Engineer: The target is a cytochrome c domain-containing protein from Pseudomonadota.

Target sequence: MTGGATTRRLRLLAGLLSLGVLAPGGWTAPAWGAEGDARAGRRLAGGQCAGCHGNDGLAVVPGAPNLAGQVADYLGTQLAAFRSGSRQQEQMNLAARELTDAQIADLAAWYASIRVEVEIPGR

Starting minibinder: DDDDEYITVRIRVRNPDGTSSSMTIKVKANITDAELLKLLAKQFLGGFDPEDNPEAYEKFKRRLLANNDELKLQ

Predicted complex (target, then binder):
């Protein structure tokens, strides 16, 4: 017959779930950690890079590329490649050999912080 | 005849502290802005081939356009 069970007496556990729902822990990557410190990069560049690439990223020796305004990700990837030897150029392999990842990020941030204006006659 | 006239384009760089310096390059007078951006990426400022590095080139373009008030290529 009727088993009656009155049913659901317990309804509720609801709600208690305090999950400790942490916000997603990686909700933001710290911009400073990913982008480097441009002031530190400027100091490092002035001591170790400017003899060829210029104090402001306009190269002063033949064969050295301009770095002013360079895309930071590209510059960082190339410095890491010079450091590891996967991109070979003797002077840059020596220059990058002792750079830490933080220093590479700092240099990339510095050169990317230089603004480039292109002045075309008649515009 | 040769219509290869050249103009002198100045590339000025400005440090965050307000100091600046510049260089000049010669390009054909009829260069389009798109051609100039690729030339700048490849030979003068970026040091990479846009066809081999499309993501770097797009970032290069965005940064250059943001720094040049009236250069509007897209």
């Amino acid at each position: 017959m009727t088993g009656g069970a009155t049913t659901r007496r317990l309804r509720l556990l609801a709600g208690l779930l305090s999950l400790g729902v942490l916000a997603p822990g990686g909700w933001t990557a710290p911009a400073w950690g990913a982008e480097g410190d441009a002031r530190a990069g400027r100091r490092l560049a002035g001591g170790q890079c400017a003899g060829c690439h210029g104090n402001d990223g306009l190269a002063v020796v033949p064969g050295a590329p301009n770095l002013a305004g360079q895309v930071a990700d590209y510059l960082g990837t190339q410095l890491a490649a010079f450091r590891s030897g996967s991109r070979q150029q003797e002077q840059m392999n020596l220059a990058a050999r002792e750079l830490t990842d933080a220093q590479i990020a700092d240099l990339a941030a510095w050169y990317a912080s230089i603004r480039v204006e292109v002045e075309i006659p008649g515009r | 005849d040769d219509d290869d006239e050249y103009i002198t384009v100045r590339i000025r760089v400005r440090n965050p502290d307000g100091t600046s310096s510049s260089m000049t390059i010669k390009v054909k007078a009829n260069i389009t802005d798109a051609e100039l951006l690729k030339l700048l990426a490849k030979q003068f400022l970026g040091g990479f081939d846009p066809e081999d590095n499309p993501e770097a080139y797009e970032k290069f373009k965005r940064r250059l356009l943001a720094n040049n008030d009236e250069l509007k290529l897209q």

Analyst: Every structure and binding outcome here comes from a model's prediction, and none has been measured.

Engineer: The first round makes I7S/M23L in the binder. How does it compare with the start?

Analyst: The pair is predicted to be damaging, so the start remains the baseline. In the first strand, I7 only grazes target I120 and P121, and serine grazes just P121. In the second, leucine rests on target L58 as methionine does. Binder V9 loses its packing on target I120, so the cost may lie in a loosened first strand.

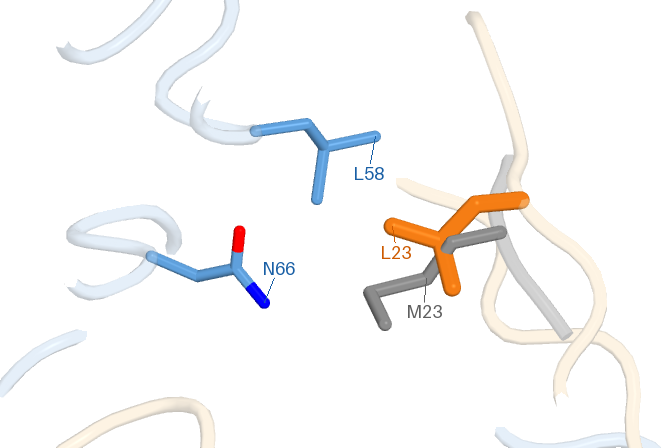
M23L near target L58 and N66, with the old side chain gray, the new one orange and target residues blue. Only one of the repeated predictions is pictured each time, with dashes for its possible hydrogen bonds; the text counts only contacts that most of the models share.

Engineer: What about R12Q/D17G?

Analyst: These replacements are predicted to be tolerated, with no real gain, and the baseline stays. Strand position 12 keeps its backbone hydrogen bond with target E117 but gives up its salt bridge to E119. Loop position 17 loses its bridge to target R42. Both bridges seem dispensable, though a new hydrogen bond from binder N15 to target D56 may compensate.

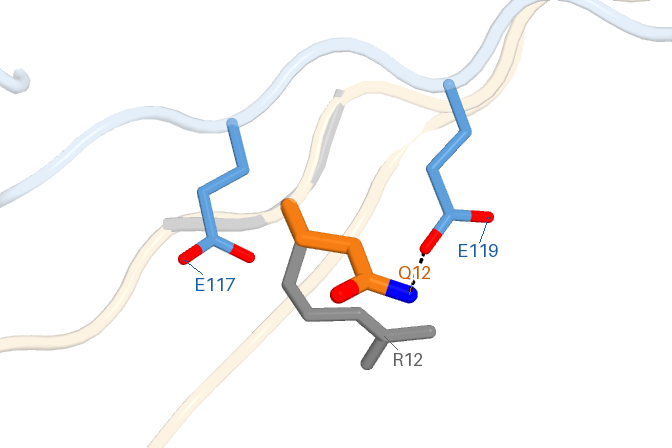
R12Q beside target E117 and E119.

Engineer: And L64A alone, in the second helix?

Analyst: That is predicted to be damaging. The binder's leucine lies against target V116 and V118, while alanine makes no lasting contact. A methyl group is probably too short to cover those hydrophobic side chains.

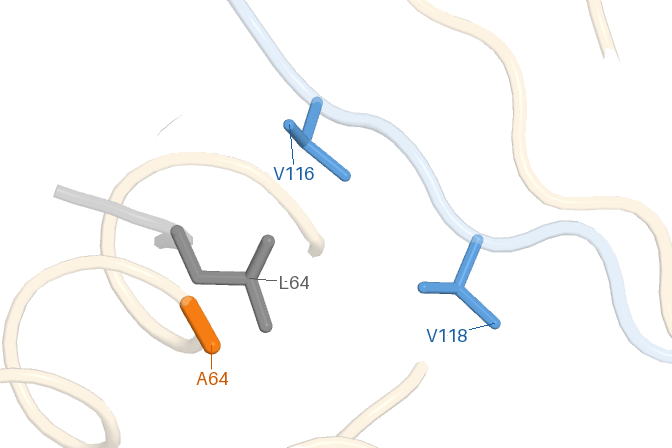
L64A with target V116 and V118.

Engineer: How does R10K/R63Y fare?

Analyst: It is predicted to be damaging. Lysine preserves the first strand's backbone pairing and packing with target E119. In the second helix, R63 hydrogen-bonds to the target backbone at G69 and A112; tyrosine instead bonds to the backbone of I114 and V116 and leans on G69 and V116. The ring may suit this site less well, although the pair doesn't isolate it.

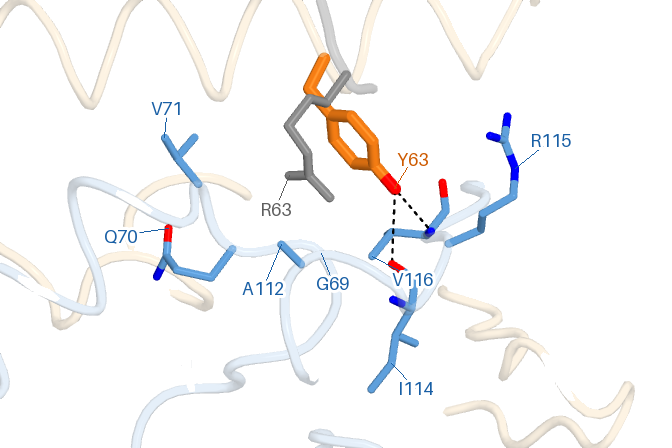
R63Y among target G69, Q70, V71, A112 and I114 to V116.

Engineer: What happens with I11K/A56F?

Analyst: The combination is predicted to be severely damaging. Strand position 11 touches the target only lightly with either residue, but lysine brings a charge near hydrophobic target V118, which binder L40 stops contacting. In the second helix, phenylalanine keeps alanine's contact with target Y74 and adds D73. A partly buried charge or a crowded ring could be responsible; the contacts don't explain so large a drop.

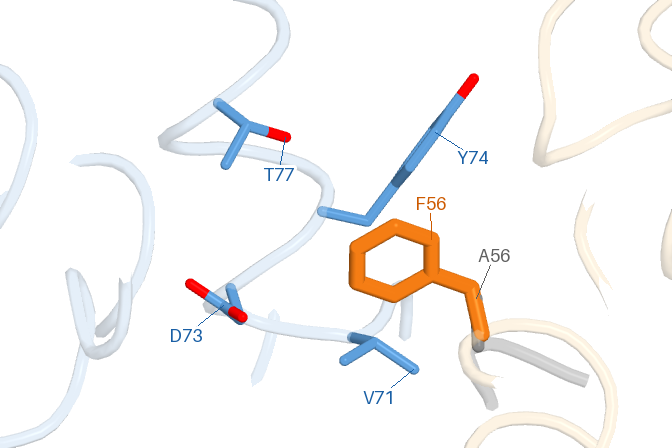
A56F near target V71, D73, Y74 and T77.

Engineer: Next is L36R/L71I.

Analyst: This round is predicted to be damaging. L36, in the first helix, sits against target I120. Arginine loses that contact and puts positive charge near target R123, a likely source of repulsion. In the binder's tail, isoleucine 71 settles onto I120, which leucine only brushes, but the design still falls short.

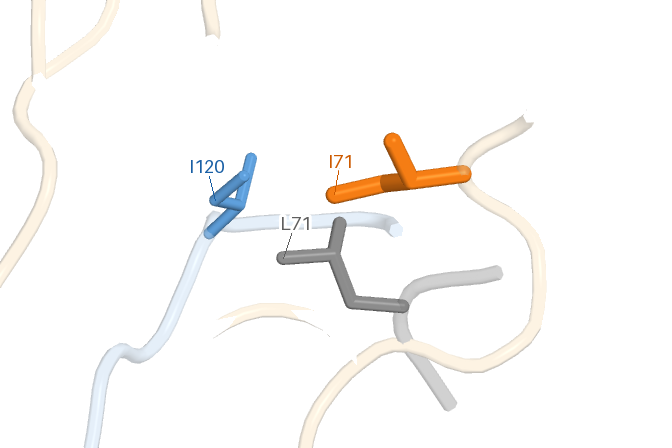
L71I beside target I120, with the old binder overlaid on the new pose.

Engineer: And I11L/L36A?

Analyst: Together they are predicted to be damaging. Leucine 11 gains packing on target V118, but alanine 36 scarcely reaches target I120. Both designs that remove binder L36 lose ground, which suggests that I120 needs a sizeable hydrophobic partner there, though each carries another replacement.

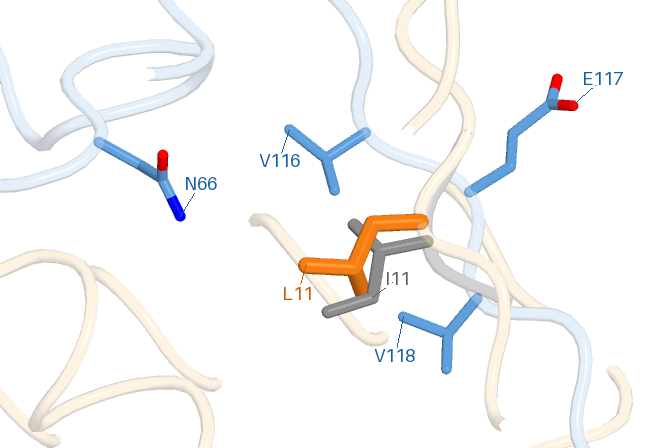
I11L near target N66, V116, E117 and V118.

Engineer: What does R12I/L64Q do?

Analyst: It is predicted to be tolerated, leaving the baseline as it is. Isoleucine retains the backbone bond with target E117 and trades the E119 salt bridge for packing. Glutamine 64 only skims target V116, so losing the leucine's contacts is not always costly. Glutamine may fill space that alanine leaves empty, or isoleucine, which favors strands, may offset a loss.

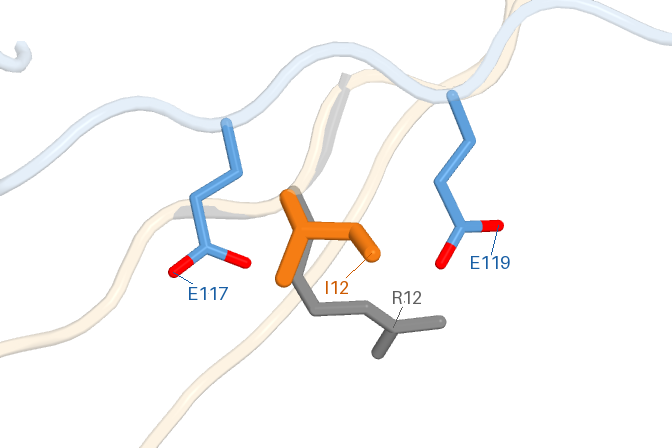
R12I alongside target E117 and E119.

Engineer: How about N67D/N68S, where the second helix ends?

Analyst: These too are predicted to be tolerated, and aren't kept. Aspartate loses N67's hydrogen bond and packing with target R115, forming no salt bridge in return. N68 bonds to the target backbone at V116 and V118, and serine holds on to V118 only. A small polar group at 68 may be enough.

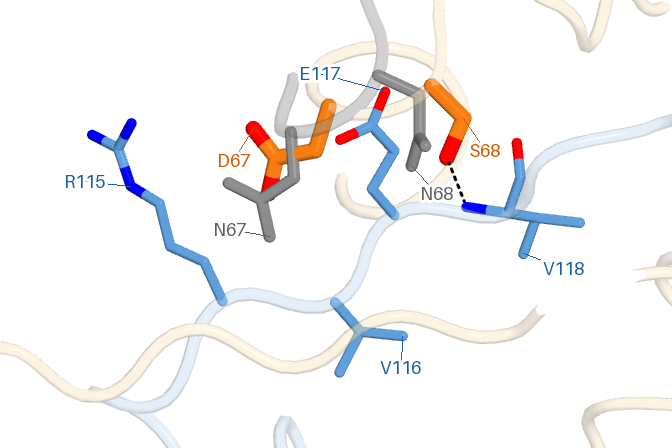
N67D/N68S along target R115 to V118.

Engineer: What is the outcome for G46L/R63W?

Analyst: The pair is predicted to be damaging. Leucine in the loop contacts target P65, and its backbone bonds to target R87 instead of Q70. Tryptophan lies on target G69 and V116 without arginine's hydrogen bonds. As with tyrosine, losing the bonds to target G69 and A112 is a plausible cost, but replacing a flexible glycine could also strain the loop.

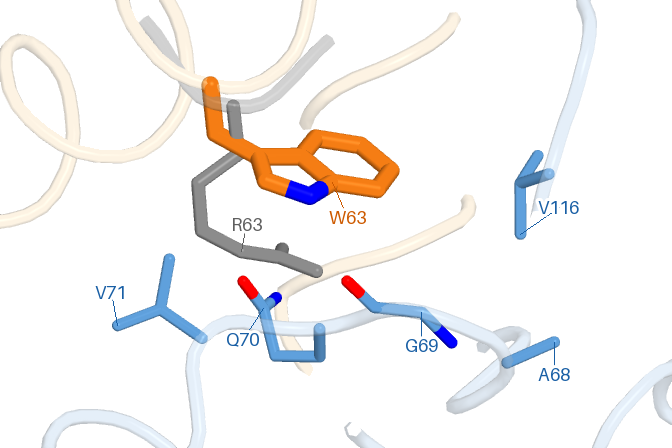
R63W near target A68 to V71 and V116, with the old binder superposed on the new pose.

Engineer: And F60V/L71M?

Analyst: They are predicted to be damaging. Position 60, in the second helix, makes only glancing contact near target V71 either way. Methionine 71 reaches target V118, while binder L64 loses it. The smaller valine might weaken the binder's own core, but the contacts give no clear cause.

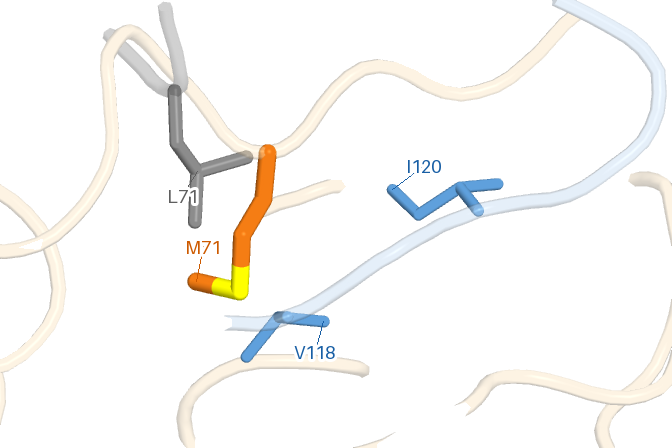
L71M with target V118 and I120, the old binder overlaid on the new pose.

Engineer: Back in the first strand, what about V9E/R14V?

Analyst: This is predicted to be damaging. Glutamate still lies against target I120, placing a charge on a hydrophobic surface. Valine 14 keeps the backbone bond with target R115 but loses arginine's salt bridge to E117, and binder R12 switches from E119 to E117. Either the mismatch or the rearranged charges could account for it.

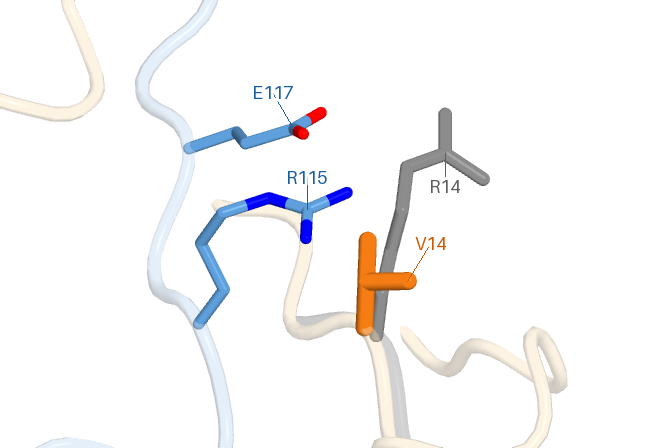
R14V beside target R115 and E117.

Engineer: How does R10K/D33S compare?

Analyst: It is predicted to be tolerated, with no change of baseline. Lysine again reproduces arginine's contacts with target E119, which points toward tyrosine as the problem in R10K/R63Y. Serine 33, in the first helix, gives up a salt bridge to target R123 at no evident cost.

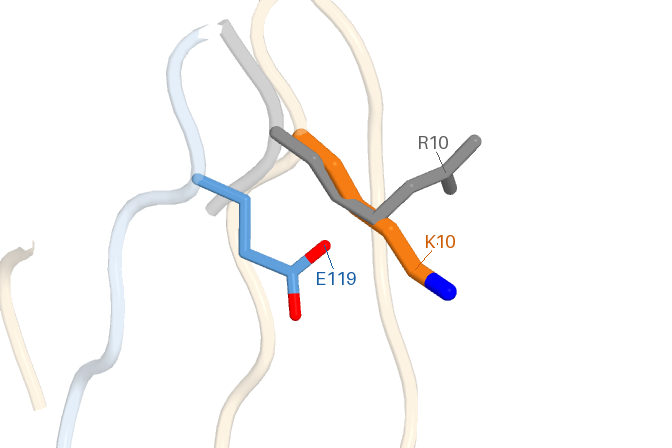
R10K against target E119.

Engineer: What about F48Q/E70H?

Analyst: The pair is predicted to be advantageous and becomes the baseline. In the loop between the helices, glutamine hydrogen-bonds to target Y74, where phenylalanine only packs. In the tail, E70 has no stable partner, whereas histidine bonds to the target's V118 backbone. Removing a negative charge near target E117 and E119 may also help, but neither replacement can be credited alone.

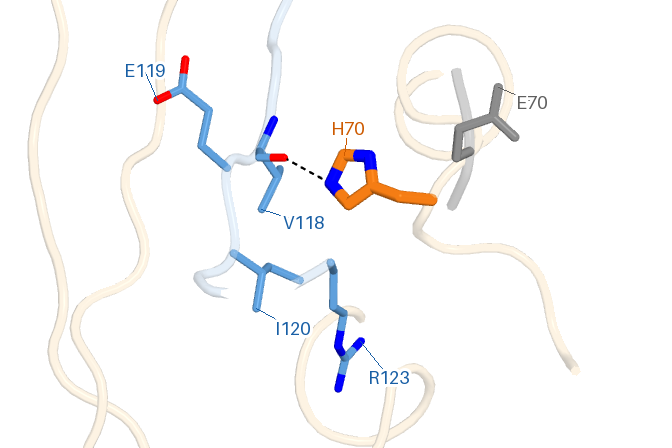
E70H near target V118, E119, I120 and R123, with the old binder superposed on the new pose.

Engineer: On that baseline, what does R63K do?

Analyst: It is predicted to be tolerated, and arginine stays. Lysine keeps the hydrogen bonds to the target backbone at G69 and A112, adds Q70, and packs on G69 rather than V71. A long, positive donor seems to suit these backbone oxygens better than the aromatic rings do.

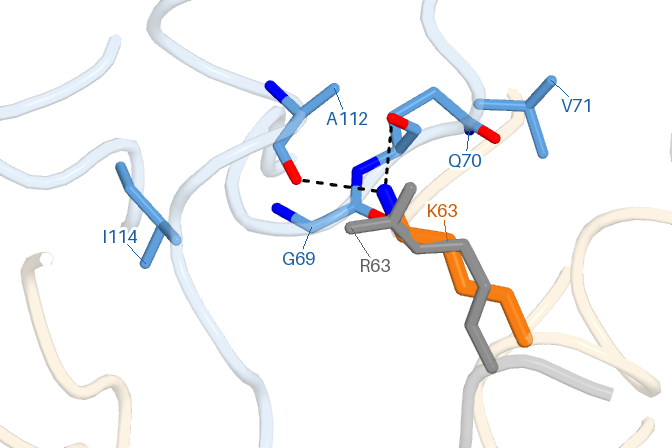
R63K among target G69, Q70, V71, A112 and I114.

Engineer: And T8P/F44S?

Analyst: This round is predicted to be advantageous, and both replacements carry forward. In the first strand, proline nestles against target P121, which threonine hardly meets. In the first helix, F44 lies on target N66, A68 and V116; serine instead hydrogen-bonds to the N66 backbone and to Q70. That target loop may prefer a small polar partner, though proline could supply the gain.

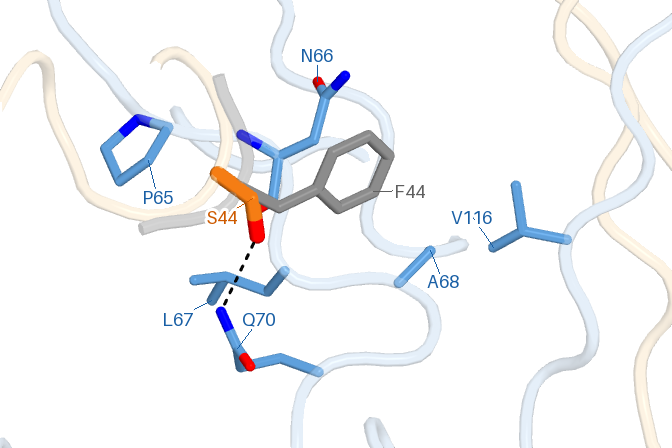
F44S near target P65 to A68, Q70 and V116.

Engineer: What comes of R10S/F60L?

Analyst: It is predicted to be damaging. Serine keeps the backbone pairing with target E119 but loses the packing and salt bridge that R10 makes in this baseline. Leucine retains F60's contact with target Q70 but not G69, and binder S44 loses its side-chain hydrogen bonds. Either shortening may matter; this is the second design to suffer with a smaller residue at 60.

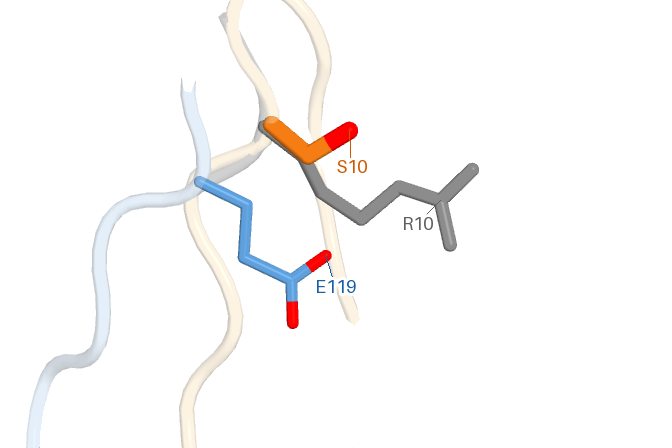
R10S beside target E119.

Engineer: What about L45M alone, in the first helix?

Analyst: It is predicted to be advantageous, giving a new baseline. Methionine keeps leucine's packing on target Y74, its backbone gains a hydrogen bond to target R87, and binder Q48 now rests on R87 too. The flexible, unbranched side chain probably lets this region seat better, even though binder L40 and L71 lose contact with target V118.

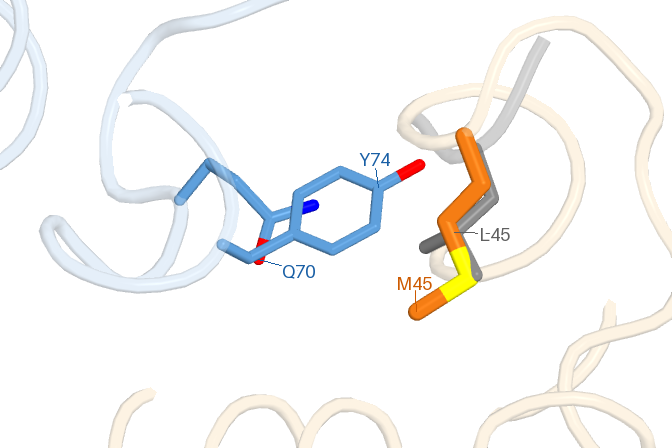
L45M with target Q70 and Y74.

Engineer: With methionine in place, how does R63K fare?

Analyst: Again it is predicted to be tolerated, and isn't adopted. Lysine preserves the bonds to the target's G69 and A112 backbone, adds Q70, and shifts its packing from V71 to G69. The two positive residues appear interchangeable here.

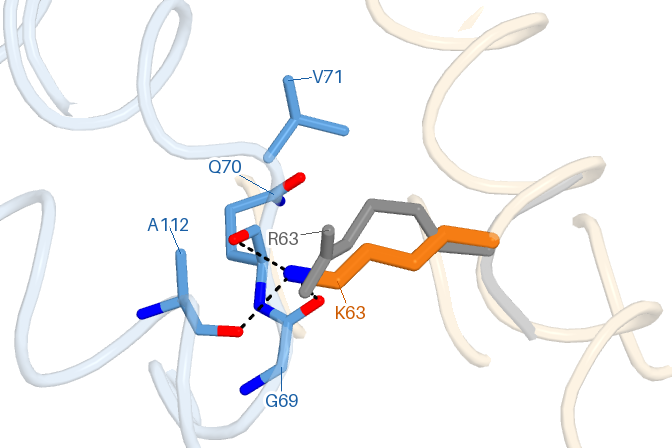
R63K near target G69, Q70, V71 and A112.

Engineer: Which design is best overall?

Analyst: The one carrying T8P/F44S/L45M/F48Q/E70H. It is predicted to be far better than the start, with a confidently modelled interface.

Final sequence: DDDDEYIPVRIRVRNPDGTSSSMTIKVKANITDAELLKLLAKQSMGGQDPEDNPEAYEKFKRRLLANNDHLKLQ

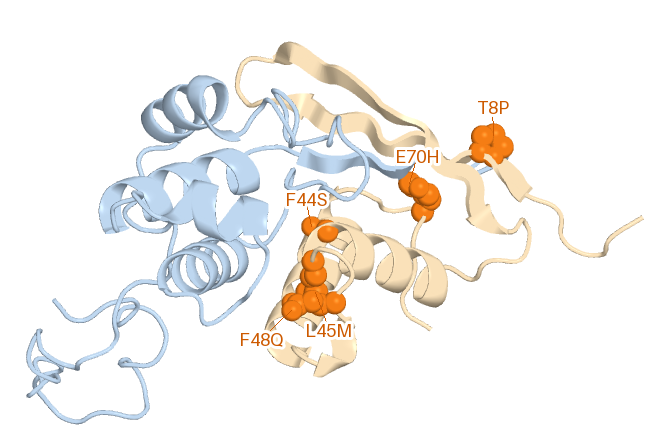
The final complex, with the target pale blue, the binder pale orange and side chains that differ from the start as orange spheres.

Engineer: So what does this target want from a binder?

Analyst: The predictions favor a strand whose positions 10, 12 and 14 pair with the target backbone at E119, E117 and R115. A long positive residue suits binder position 10, and R14 is worth keeping, while 12 is permissive. They favor hydrophobic cover from binder V9 and L36 on target I120, and from I11 and L64 on V118, although glutamine at 64 passes alongside R12I.

Against the target's 64 to 70 loop, they favor serine at binder position 44, phenylalanine at 60, and arginine or lysine at 63. Methionine 45 and glutamine 48 suit target Y74 and R87, while proline 8 and histidine 70 engage the target's end. Of the gains, only methionine's is isolated. The salt bridges from binder positions 12, 17 and 33 look optional.

The predictions argue against alanine at binder position 64 and, from paired replacements, against charges at 9, 11 or 36, aromatic rings at 56 or 63, and smaller side chains at 36 or 60.